# Side-chain swaps in a nanobody designed against a *Streptomyces* RICIN domain-containing protein

The target, a RICIN domain-containing protein from *Streptomyces* or possibly one domain of it, has the sequence: WPDNGKSNQHWAFQSTGDGYHTITCVGSGKVLDVAGSSTADGAPVVQSIADGRASQQWQLRPQTGGEFALANRNSGKVLDVKGGSTADGVALIQYRDVGSSNQRWTFQRVTG

The starting binder, a 125-residue nanobody (VHH), has the sequence: DVQLVESGGGLVQPGGSLRLSCAASGRSISDLASGWFRQAPGKAREFVVAIYEDGSTLDAVSLEGRFTISRDNAKNTVYLQINSLRPEDTAVYYCASWDLSGYYRITLGGGSIYWGQGTLVTVSS

This is the structural model for those sequences.
């Protein structure tokens, strides 16, 4: 399951153009995607086999506190932790950007 | 480490132009995304513009295209061109960079951006 802020899962970014990236789970080789290429608020974020579609592409939008919103190319919505929880295993969704802390992400480099 | 040092700030008249520079050391900016933020007196720091590693840019919509980011990889330097300066553009301007080339844990909160110390731009009324 995708890291919702607390797990040891590792992710790699690959540029797809126009400032968008795929976000690949190192362990599974799958990329972050939105279920069914949905544009709806609350749609689940899932792992899928990479196939180039827009729902698998995310733009890192810098924010005032030095964190990022992750905006989906297909829907324009941002990666969100359902219910605002920081616990491992909580579902990830896309949702309209409301500026809340559960939509603001940082990246900690994994050192060898 | 990446270290970022801004320069080029100063006093300018309304309607003028200014180019800010951000000299990077420790890492090549060709491997990084970079951007500019600003903080006006008494206000929160706000995003101005970014350039991604693929050369594409993201502008803050409210700035009406008056701010242009560029970079010179050979000089390891990021630039901000500010045109048609207005008194409300008075702020400390900060250079920023972030790295997406490795493996990462993605978490809520914290910081992943390298920041410069800032350079002051004053637009006299």
């Amino acid at each position: 399951w995708p890291d919702n802020g607390k797990s040891n899962q590792h992710w790699a970014f690959q540029s797809t153009g126009d400032g968008y990236h795929t976000i690949t789970c190192v362990g599974s080789g799958k990329v972050l995607d939105v279920a069914g290429s949905s544009t709806a608020d609350g749609a689940p974020v899932v792992q899928s086999i990479a196939d180039g579609r827009a729902s698998q592409q995310w733009q890192l939008r810098p924010q005032t506190g030095g964190e990022f919103a992750l905006a989906n190319r297909n829907s324009g919505k941002v990666l969100d932790v359902k219910g605002g929880s920081t616990a491992d295993g909580v579902a990830l969704i896309q949702y309209r950007d409301v500026g809340s802390s559960n939509q603001r992400w940082t990246f900690q480099r994994v050192t060898g | 480490d990446v270290q970022l040092v801004e320069s080029g700030g100063g006093l300018v008249q309304p309607g003028g132009s200014l180019r800010l520079s951000c000299a990077a050391s420790g890492r090549s900016i060709s491997d990084l995304a970079s951007g500019w933020f600003r903080q006006a007196p008494g206000k929160a720091r706000e995003f101005v513009v970014a350039i991604y590693e693929d050369g594409s840019t993201l502008d803050a919509v409210s700035l009406e295209g008056r701010f242009t980011i560029s970079r010179d990889n050979a000089k390891n330097t990021v630039y901000l061109q500010i045109n048609s300066l207005r008194p409300e553009d008075t702020a400390v301007y900060y250079c920023a960079s972030w790295d997406l080339s490795g493996y990462y844990r993605i978490t809520l909160g914290g910081g992943s951006i390298y920041w410069g110390q800032g350079t002051l731009v004053t637009v006299s009324s």

Residues are numbered sequentially along each chain, not by an antibody scheme. The site consists mostly of target strands. The binder's third complementarity-determining region (CDR3) pairs its backbone with the target segment from R104 to V110 and covers the target aromatics W11, F13, W105 and F107. CDR2 meets the target between S15 and H21, while the framework rests against target P62.

All structures and effects on binding here are computed, and should be read as plausible guesses rather than measurements. Each variant is built on the best design so far, the incumbent, and compared with it.

## 1. Y52→M, D99→T and S112→T

The variant carrying Y52→M, D99→T and S112→T is classed as strongly affinity-reducing in the prediction. In the incumbent, Y52 of CDR2 hydrogen-bonds to the backbone of target L60. In CDR3, D99 forms a salt bridge with target R109, and S112 touches target F107. The variant cannot be placed reliably on the target, so its contacts are unknown and no single swap can be blamed. The starting design stays.

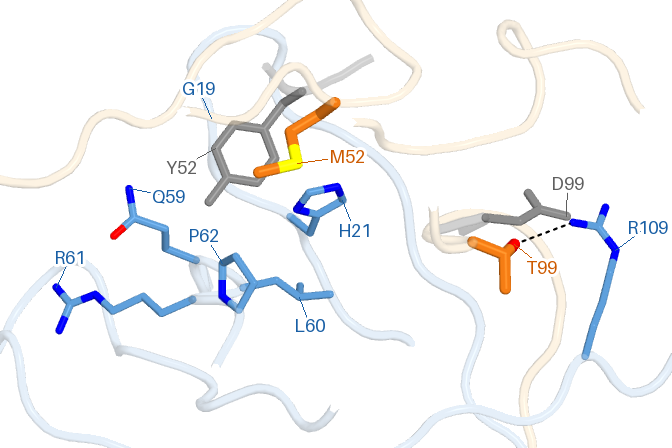
Y52→M and D99→T, with old side chains in gray, new ones in orange, and target residues including G19, L60 and R109 in blue. Here and below, any dashes link polar atoms that lie close in one sampled model; only those that persist from model to model count as bonds in the text.

## 2. R105→L and L108→F

With R105→L and L108→F, both in CDR3, the predicted bond with the target is stronger than in the incumbent. Binder L105 keeps the backbone pairing with target Q108, but trades arginine's hydrogen bonds to target S7 and Q108 for contact with target N8 and H10. Binder F108 retains leucine's partners, target V81, N102 and W105, and also reaches T86 and R104. The larger ring may fill this patch better, although this variant cannot separate the swaps. Both are carried forward.

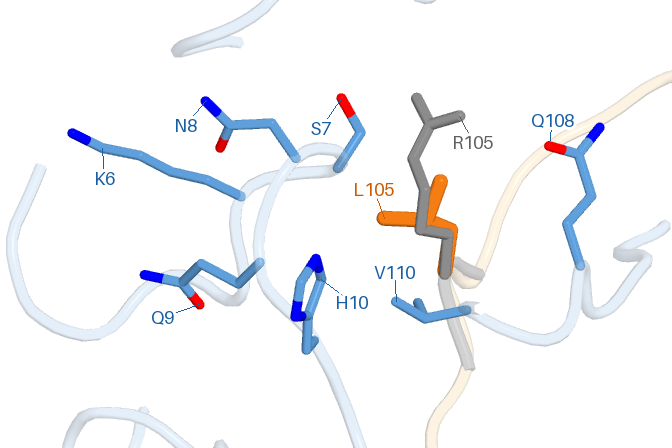
R105→L, shown with target S7, N8, H10 and Q108.

## 3. F108→L

Following F108→L, the target is predicted to be bound worse than by the incumbent. Leucine still touches target V81, T86, N102 and W105 but no longer R104, and nearby hydrogen bonds rearrange. This reversal isolates position 108 and suggests that a broad aromatic face suits the patch better than a branched aliphatic group. F108 stays.

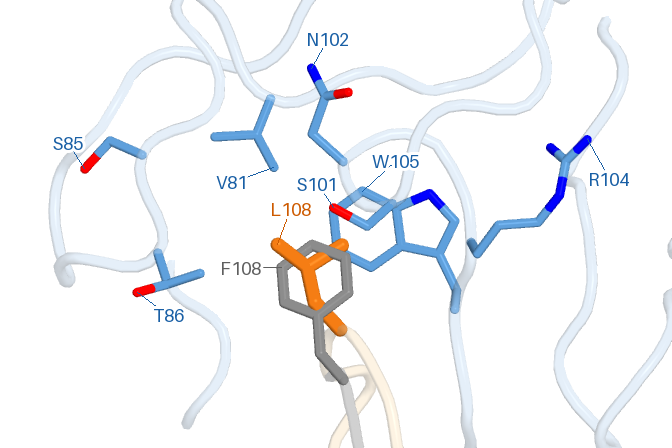
F108→L, shown with target V81, T86, N102, R104 and W105.

## 4. S56→R, L105→W and F108→L

Together, S56→R, L105→W and F108→L are expected to weaken the complex greatly. The incumbent's small S56 sits against target D18 and hydrogen-bonds to the backbone of target G19, while its L105 lies by target N8 and H10. No dependable arrangement emerges for the variant. Extra bulk at either position may compound the cost of removing F108, but there are no contacts to confirm this. The swaps are dropped.

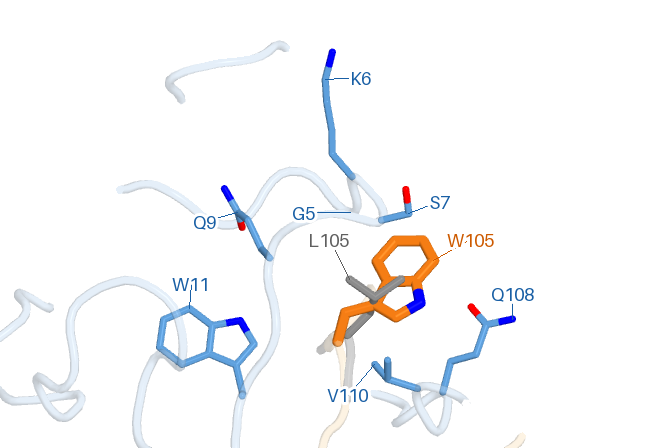
L105→W, shown with target S7, Q9, W11 and Q108.

## 5. Y103→F and F108→L

Following Y103→F and F108→L, the modelled complex shows impaired binding. In CDR3, F103 behaves like the tyrosine, touching target A12 and V26 and pairing with the backbone of target V110. Binder L108 lacks the ring's contacts with target T86 and R104. Since F108→L is unfavorable alone, it is the likelier cause. Neither swap is kept.

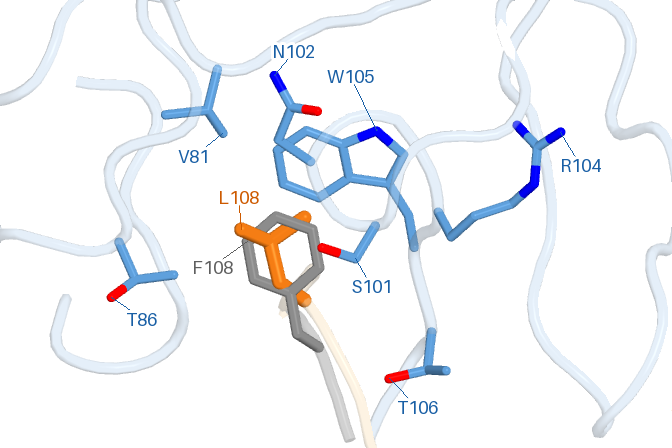
F108→L, shown with target V81, T86, R104, W105 and T106.

## 6. I113→M

The I113→M variant is classed as affinity-enhancing in the prediction. Both side chains, near the end of CDR3, lie against target G66 and F68. Nearby, a hydrogen bond to target T106 shifts from the backbone of binder G110 to that of G109. Flexible, unbranched methionine may settle more easily against the ring, though the contacts do not clearly explain the gain. This variant becomes the incumbent.

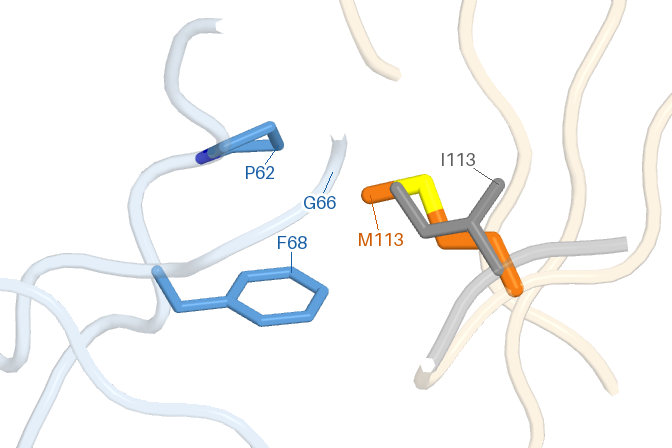
I113→M, shown with target P62, G66 and F68.

## 7. E53→P

In the E53→P variant, the computed bond with the target is far weaker than in the incumbent. E53 of CDR2 hydrogen-bonds to target H21, whereas proline makes no lasting contact. Proline also removes a backbone NH and restricts the loop's shape, so the cost may lie in the backbone rather than in the lost bond. E53 stays.

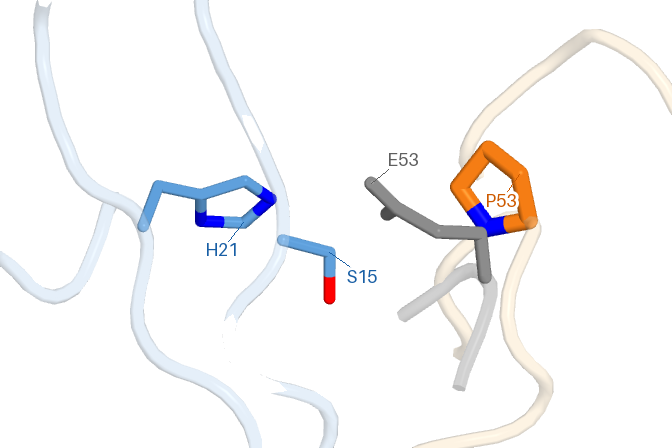
E53→P, shown with target S15 and H21.

## 8. F108→V

Following F108→V, the target is expected to be bound far worse than by the incumbent. Valine reaches only target W105, giving up V81, T86, N102 and R104. Taken with the milder loss for leucine, this suggests that the patch rewards a side chain large enough to span it. F108 is retained.

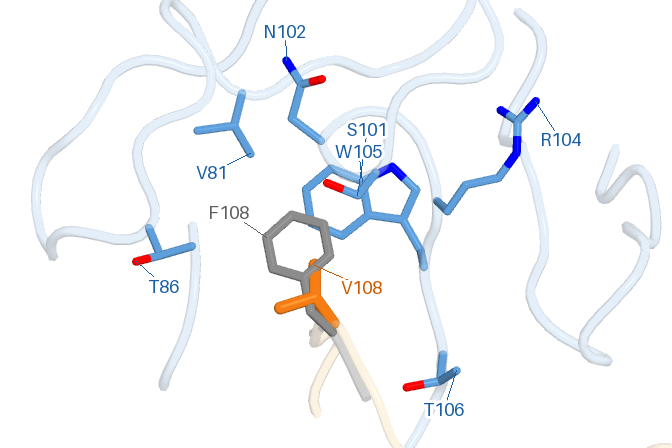
F108→V, shown with target V81, T86, N102, R104 and W105.

## 9. D99→S

D99→S is expected to weaken the complex greatly. The binder's aspartate pairs with target R109, while the short, neutral serine finds no stable partner. Losing a negative charge beside that arginine is a plausible cause, although an effect on the shape of CDR3 is also possible. D99 stays.

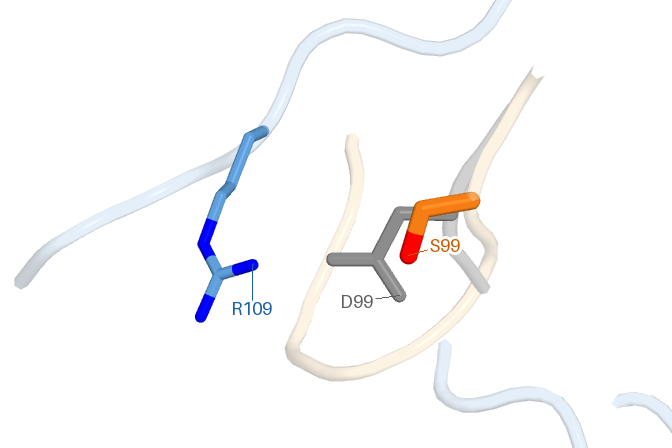
D99→S, shown with target R109.

## 10. A33→G, G102→Y and L105→R

Following A33→G, G102→Y and L105→R, the modelled complex shows improved binding. Position 33, in CDR1, has no persistent target contact before or after. In CDR3, G102 only grazes the target, whereas Y102 lies against target R109, as aromatic rings often do with arginine. The restored R105 regains its side-chain hydrogen bond to target Q108 and touches target N8.

Target R109 meanwhile loses its salt bridge with binder D99 and its hydrogen bond with binder Y104. The bridge thus appears dispensable here, and may not be the whole explanation for variant 9. All three swaps are carried forward, with none individually credited.

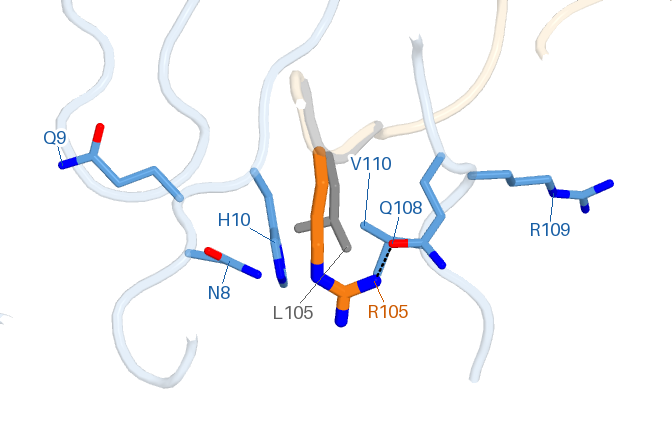
L105→R, shown with target N8, H10 and Q108.

## 11. D54→R and R105→S

The predicted class of the variant with D54→R and R105→S is strongly affinity-reducing. D54 of CDR2 hydrogen-bonds to target S15 and to the backbone of target D18 and G19. Arginine, whose side chain donates rather than accepts such bonds, merely touches S15. Binder S105 keeps only the backbone pairing with target Q108. Either loss could matter, and both swaps are discarded.

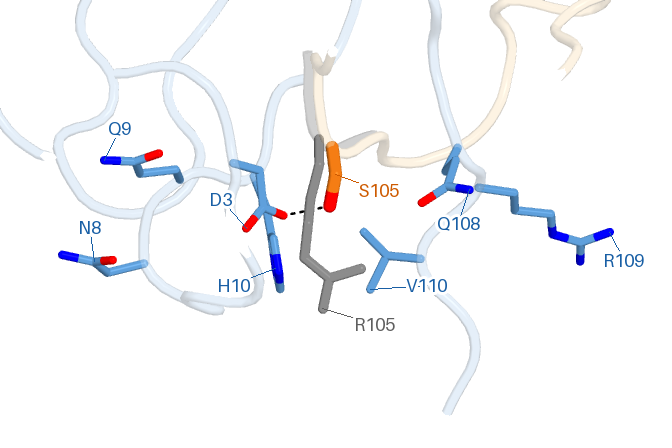
R105→S, shown with target N8, H10 and Q108.

## 12. Y52→F and Y103→L

With Y52→F and Y103→L, the predicted bond with the target is about as strong as in the incumbent. Binder F52 still touches target L60, but loses the hydrogen bond to its backbone and the contact with target G19. Binder L103 preserves the contacts with target A12, V26 and V110. Neither hydroxyl appears essential, but the incumbent stays.

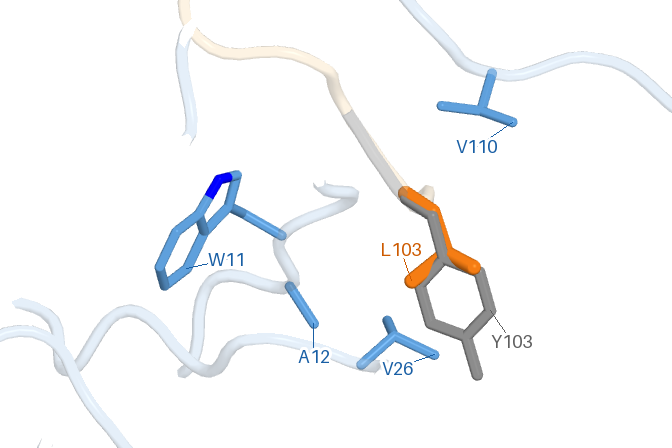
Y103→L, shown with target A12, V26 and V110.

## 13. M113→Q

Following M113→Q, the target is predicted to be bound about as well as by the incumbent. Glutamine keeps the contacts with target G66 and F68 and adds a hydrogen bond to the backbone of target E67, while the framework gains contact with target Q63 and T64. These additions bring no evident benefit. A long, unbranched shape may matter more here than polarity. M113 is retained.

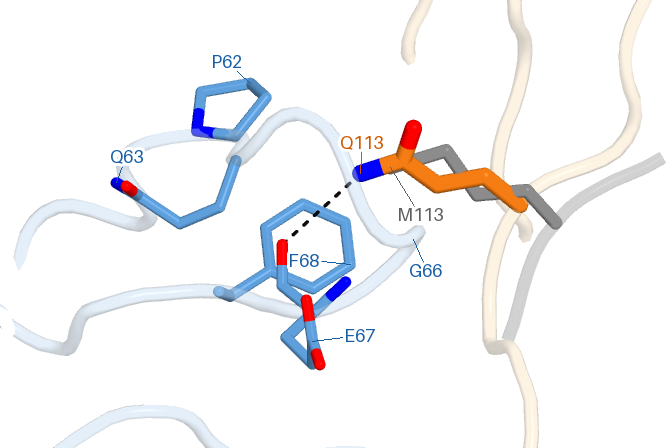
M113→Q, shown with target G66, E67 and F68.

## 14. L100→M and I106→D

L100→M with I106→D is expected to weaken the complex severely. In the incumbent's CDR3, I106 nestles among target W11, F13, W105 and F107, whereas aspartate only brushes target T106. Binder M100 keeps target F13 and L60 but loses H21 and F107, and backbone pairing with target W11 and V110 also disappears. A charge facing this aromatic surface is probably costly, although the swaps are not tested separately. Neither is kept.

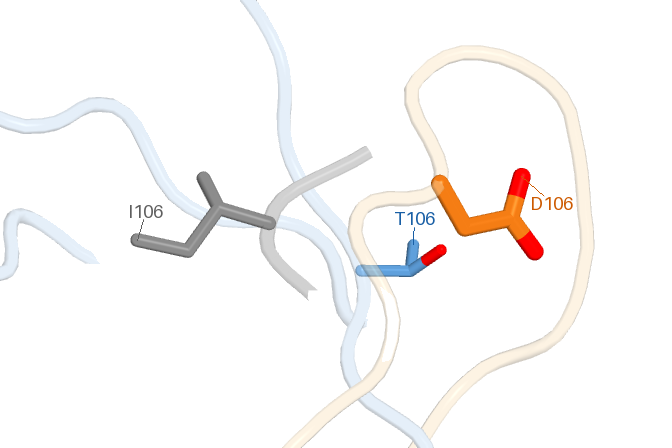
I106→D, shown with target T106 and with the old binder laid onto the new pose.

## 15. G109→M

Following G109→M, the computed complex shows impaired binding. This CDR3 position keeps its backbone hydrogen bond to target T106, and the new side chain adds no contact. Elsewhere, binder F108 loses target R104, and binder D54 loses its bond to target S15. Glycine may permit a loop shape that seats the neighbouring ring. G109 stays.

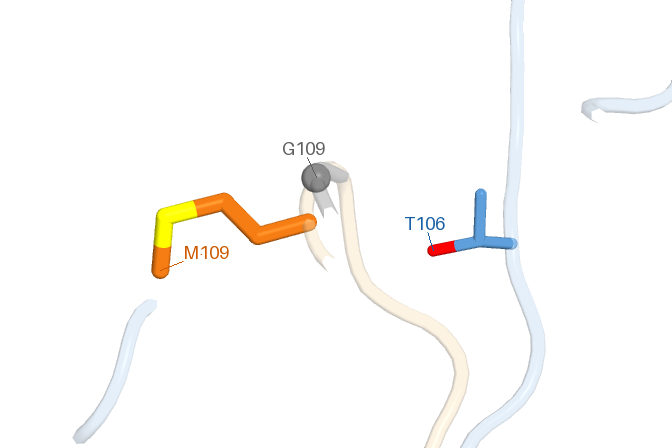
G109→M, shown with target T106.

## 16. E53→T

The E53→T variant is classed as roughly affinity-neutral in the prediction. Threonine gives up the hydrogen bond to target H21 and only skims target S15. That bond therefore seems to contribute little, which points to proline's backbone constraints as the likelier problem in variant 7. The incumbent is unchanged.

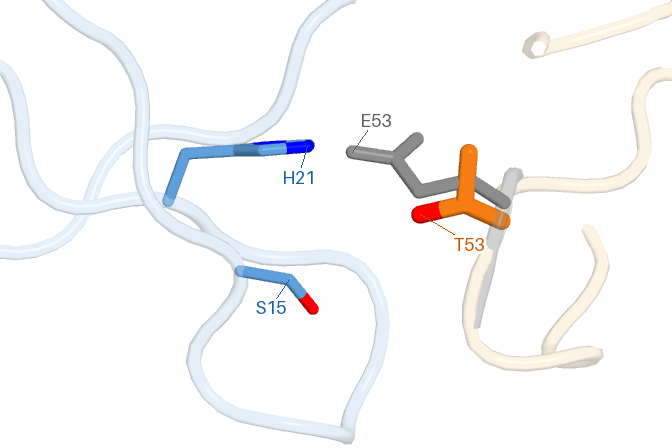
E53→T, shown with target S15 and H21.

## 17. D54→E

In the D54→E variant, the modelled bond with the target is about as strong as in the incumbent. Glutamate loses the hydrogen bonds to target S15 and D18, but still touches G17 and bonds to the backbone of G19. A carboxylate facing this target loop may be sufficient, even with a longer reach. D54 stays.

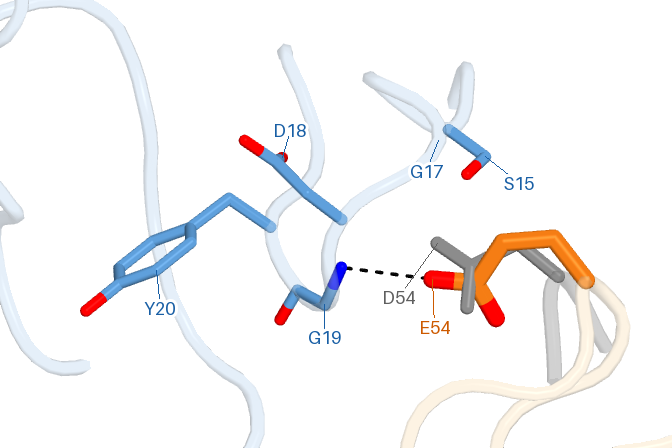
D54→E, shown with target S15, G17, D18 and G19.

## 18. D54→Y and Y104→Q

Following D54→Y and Y104→Q, the target is expected to be bound far worse than by the incumbent. Binder Y54 touches target S15 and G17 without aspartate's hydrogen bonds. In CDR3, Q104 keeps its contacts with target W11, F13 and F107 but loses Q108 and R109. Binder L100 and I106 also lose some of their aromatic partners, suggesting a wider loosening. Either swap could be responsible, and neither is kept.

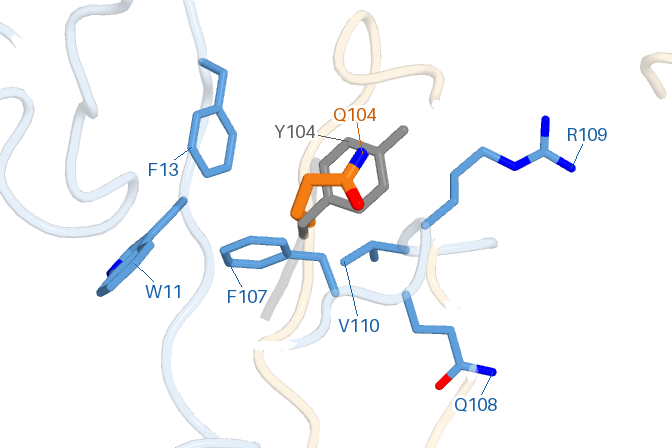
Y104→Q, shown with target W11, F13, F107, Q108 and R109.

## The resulting design and what the target asks of a binder

The best design overall is variant 10, with the sequence: DVQLVESGGGLVQPGGSLRLSCAASGRSISDLGSGWFRQAPGKAREFVVAIYEDGSTLDAVSLEGRFTISRDNAKNTVYLQINSLRPEDTAVYYCASWDLSYYYRITFGGGSMYWGQGTLVTVSS

It differs from the start by A33→G, G102→Y, L108→F and I113→M, position 105 having returned to arginine. It is predicted to bind far better than the starting design, through a confidently modelled interface.

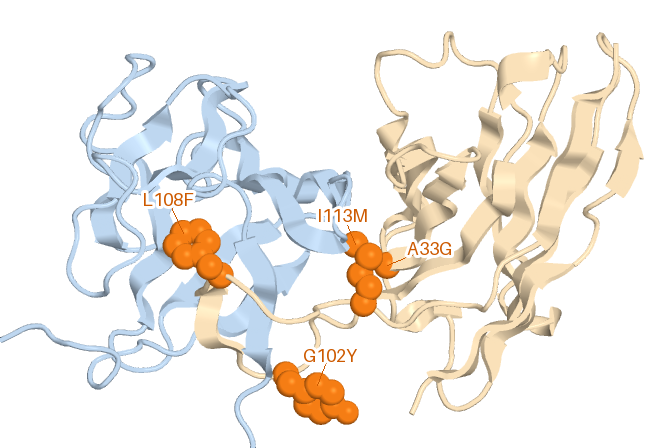
The whole final complex, with the target in pale blue, the binder in pale orange and side chains that differ from the start as orange spheres.

The predictions favor a binder whose CDR3 pairs its backbone with target W11, T106, Q108 and V110, while binder L100, Y104 and I106 cover the aromatic surface around target F13 and F107. The clearest preference is for a large aromatic residue at binder position 108, spanning target V81, T86, N102, R104 and W105. They also favor glycine at position 109, aspartate at 99, and a long, unbranched methionine or glutamine at 113. Binder G33, Y102 and R105 are supported only as a group.

In CDR2, the predictions are consistent with a preference for a carboxylate at position 54, facing the target loop around G19. They tolerate threonine at binder position 53, and phenylalanine at 52 together with leucine at 103. They disfavor proline at 53, serine at 99, smaller side chains at 108 and methionine at 109. On the less direct evidence of combined swaps, they also argue against a charge at 106, arginine or tyrosine at 54, and removal of the ring at 104.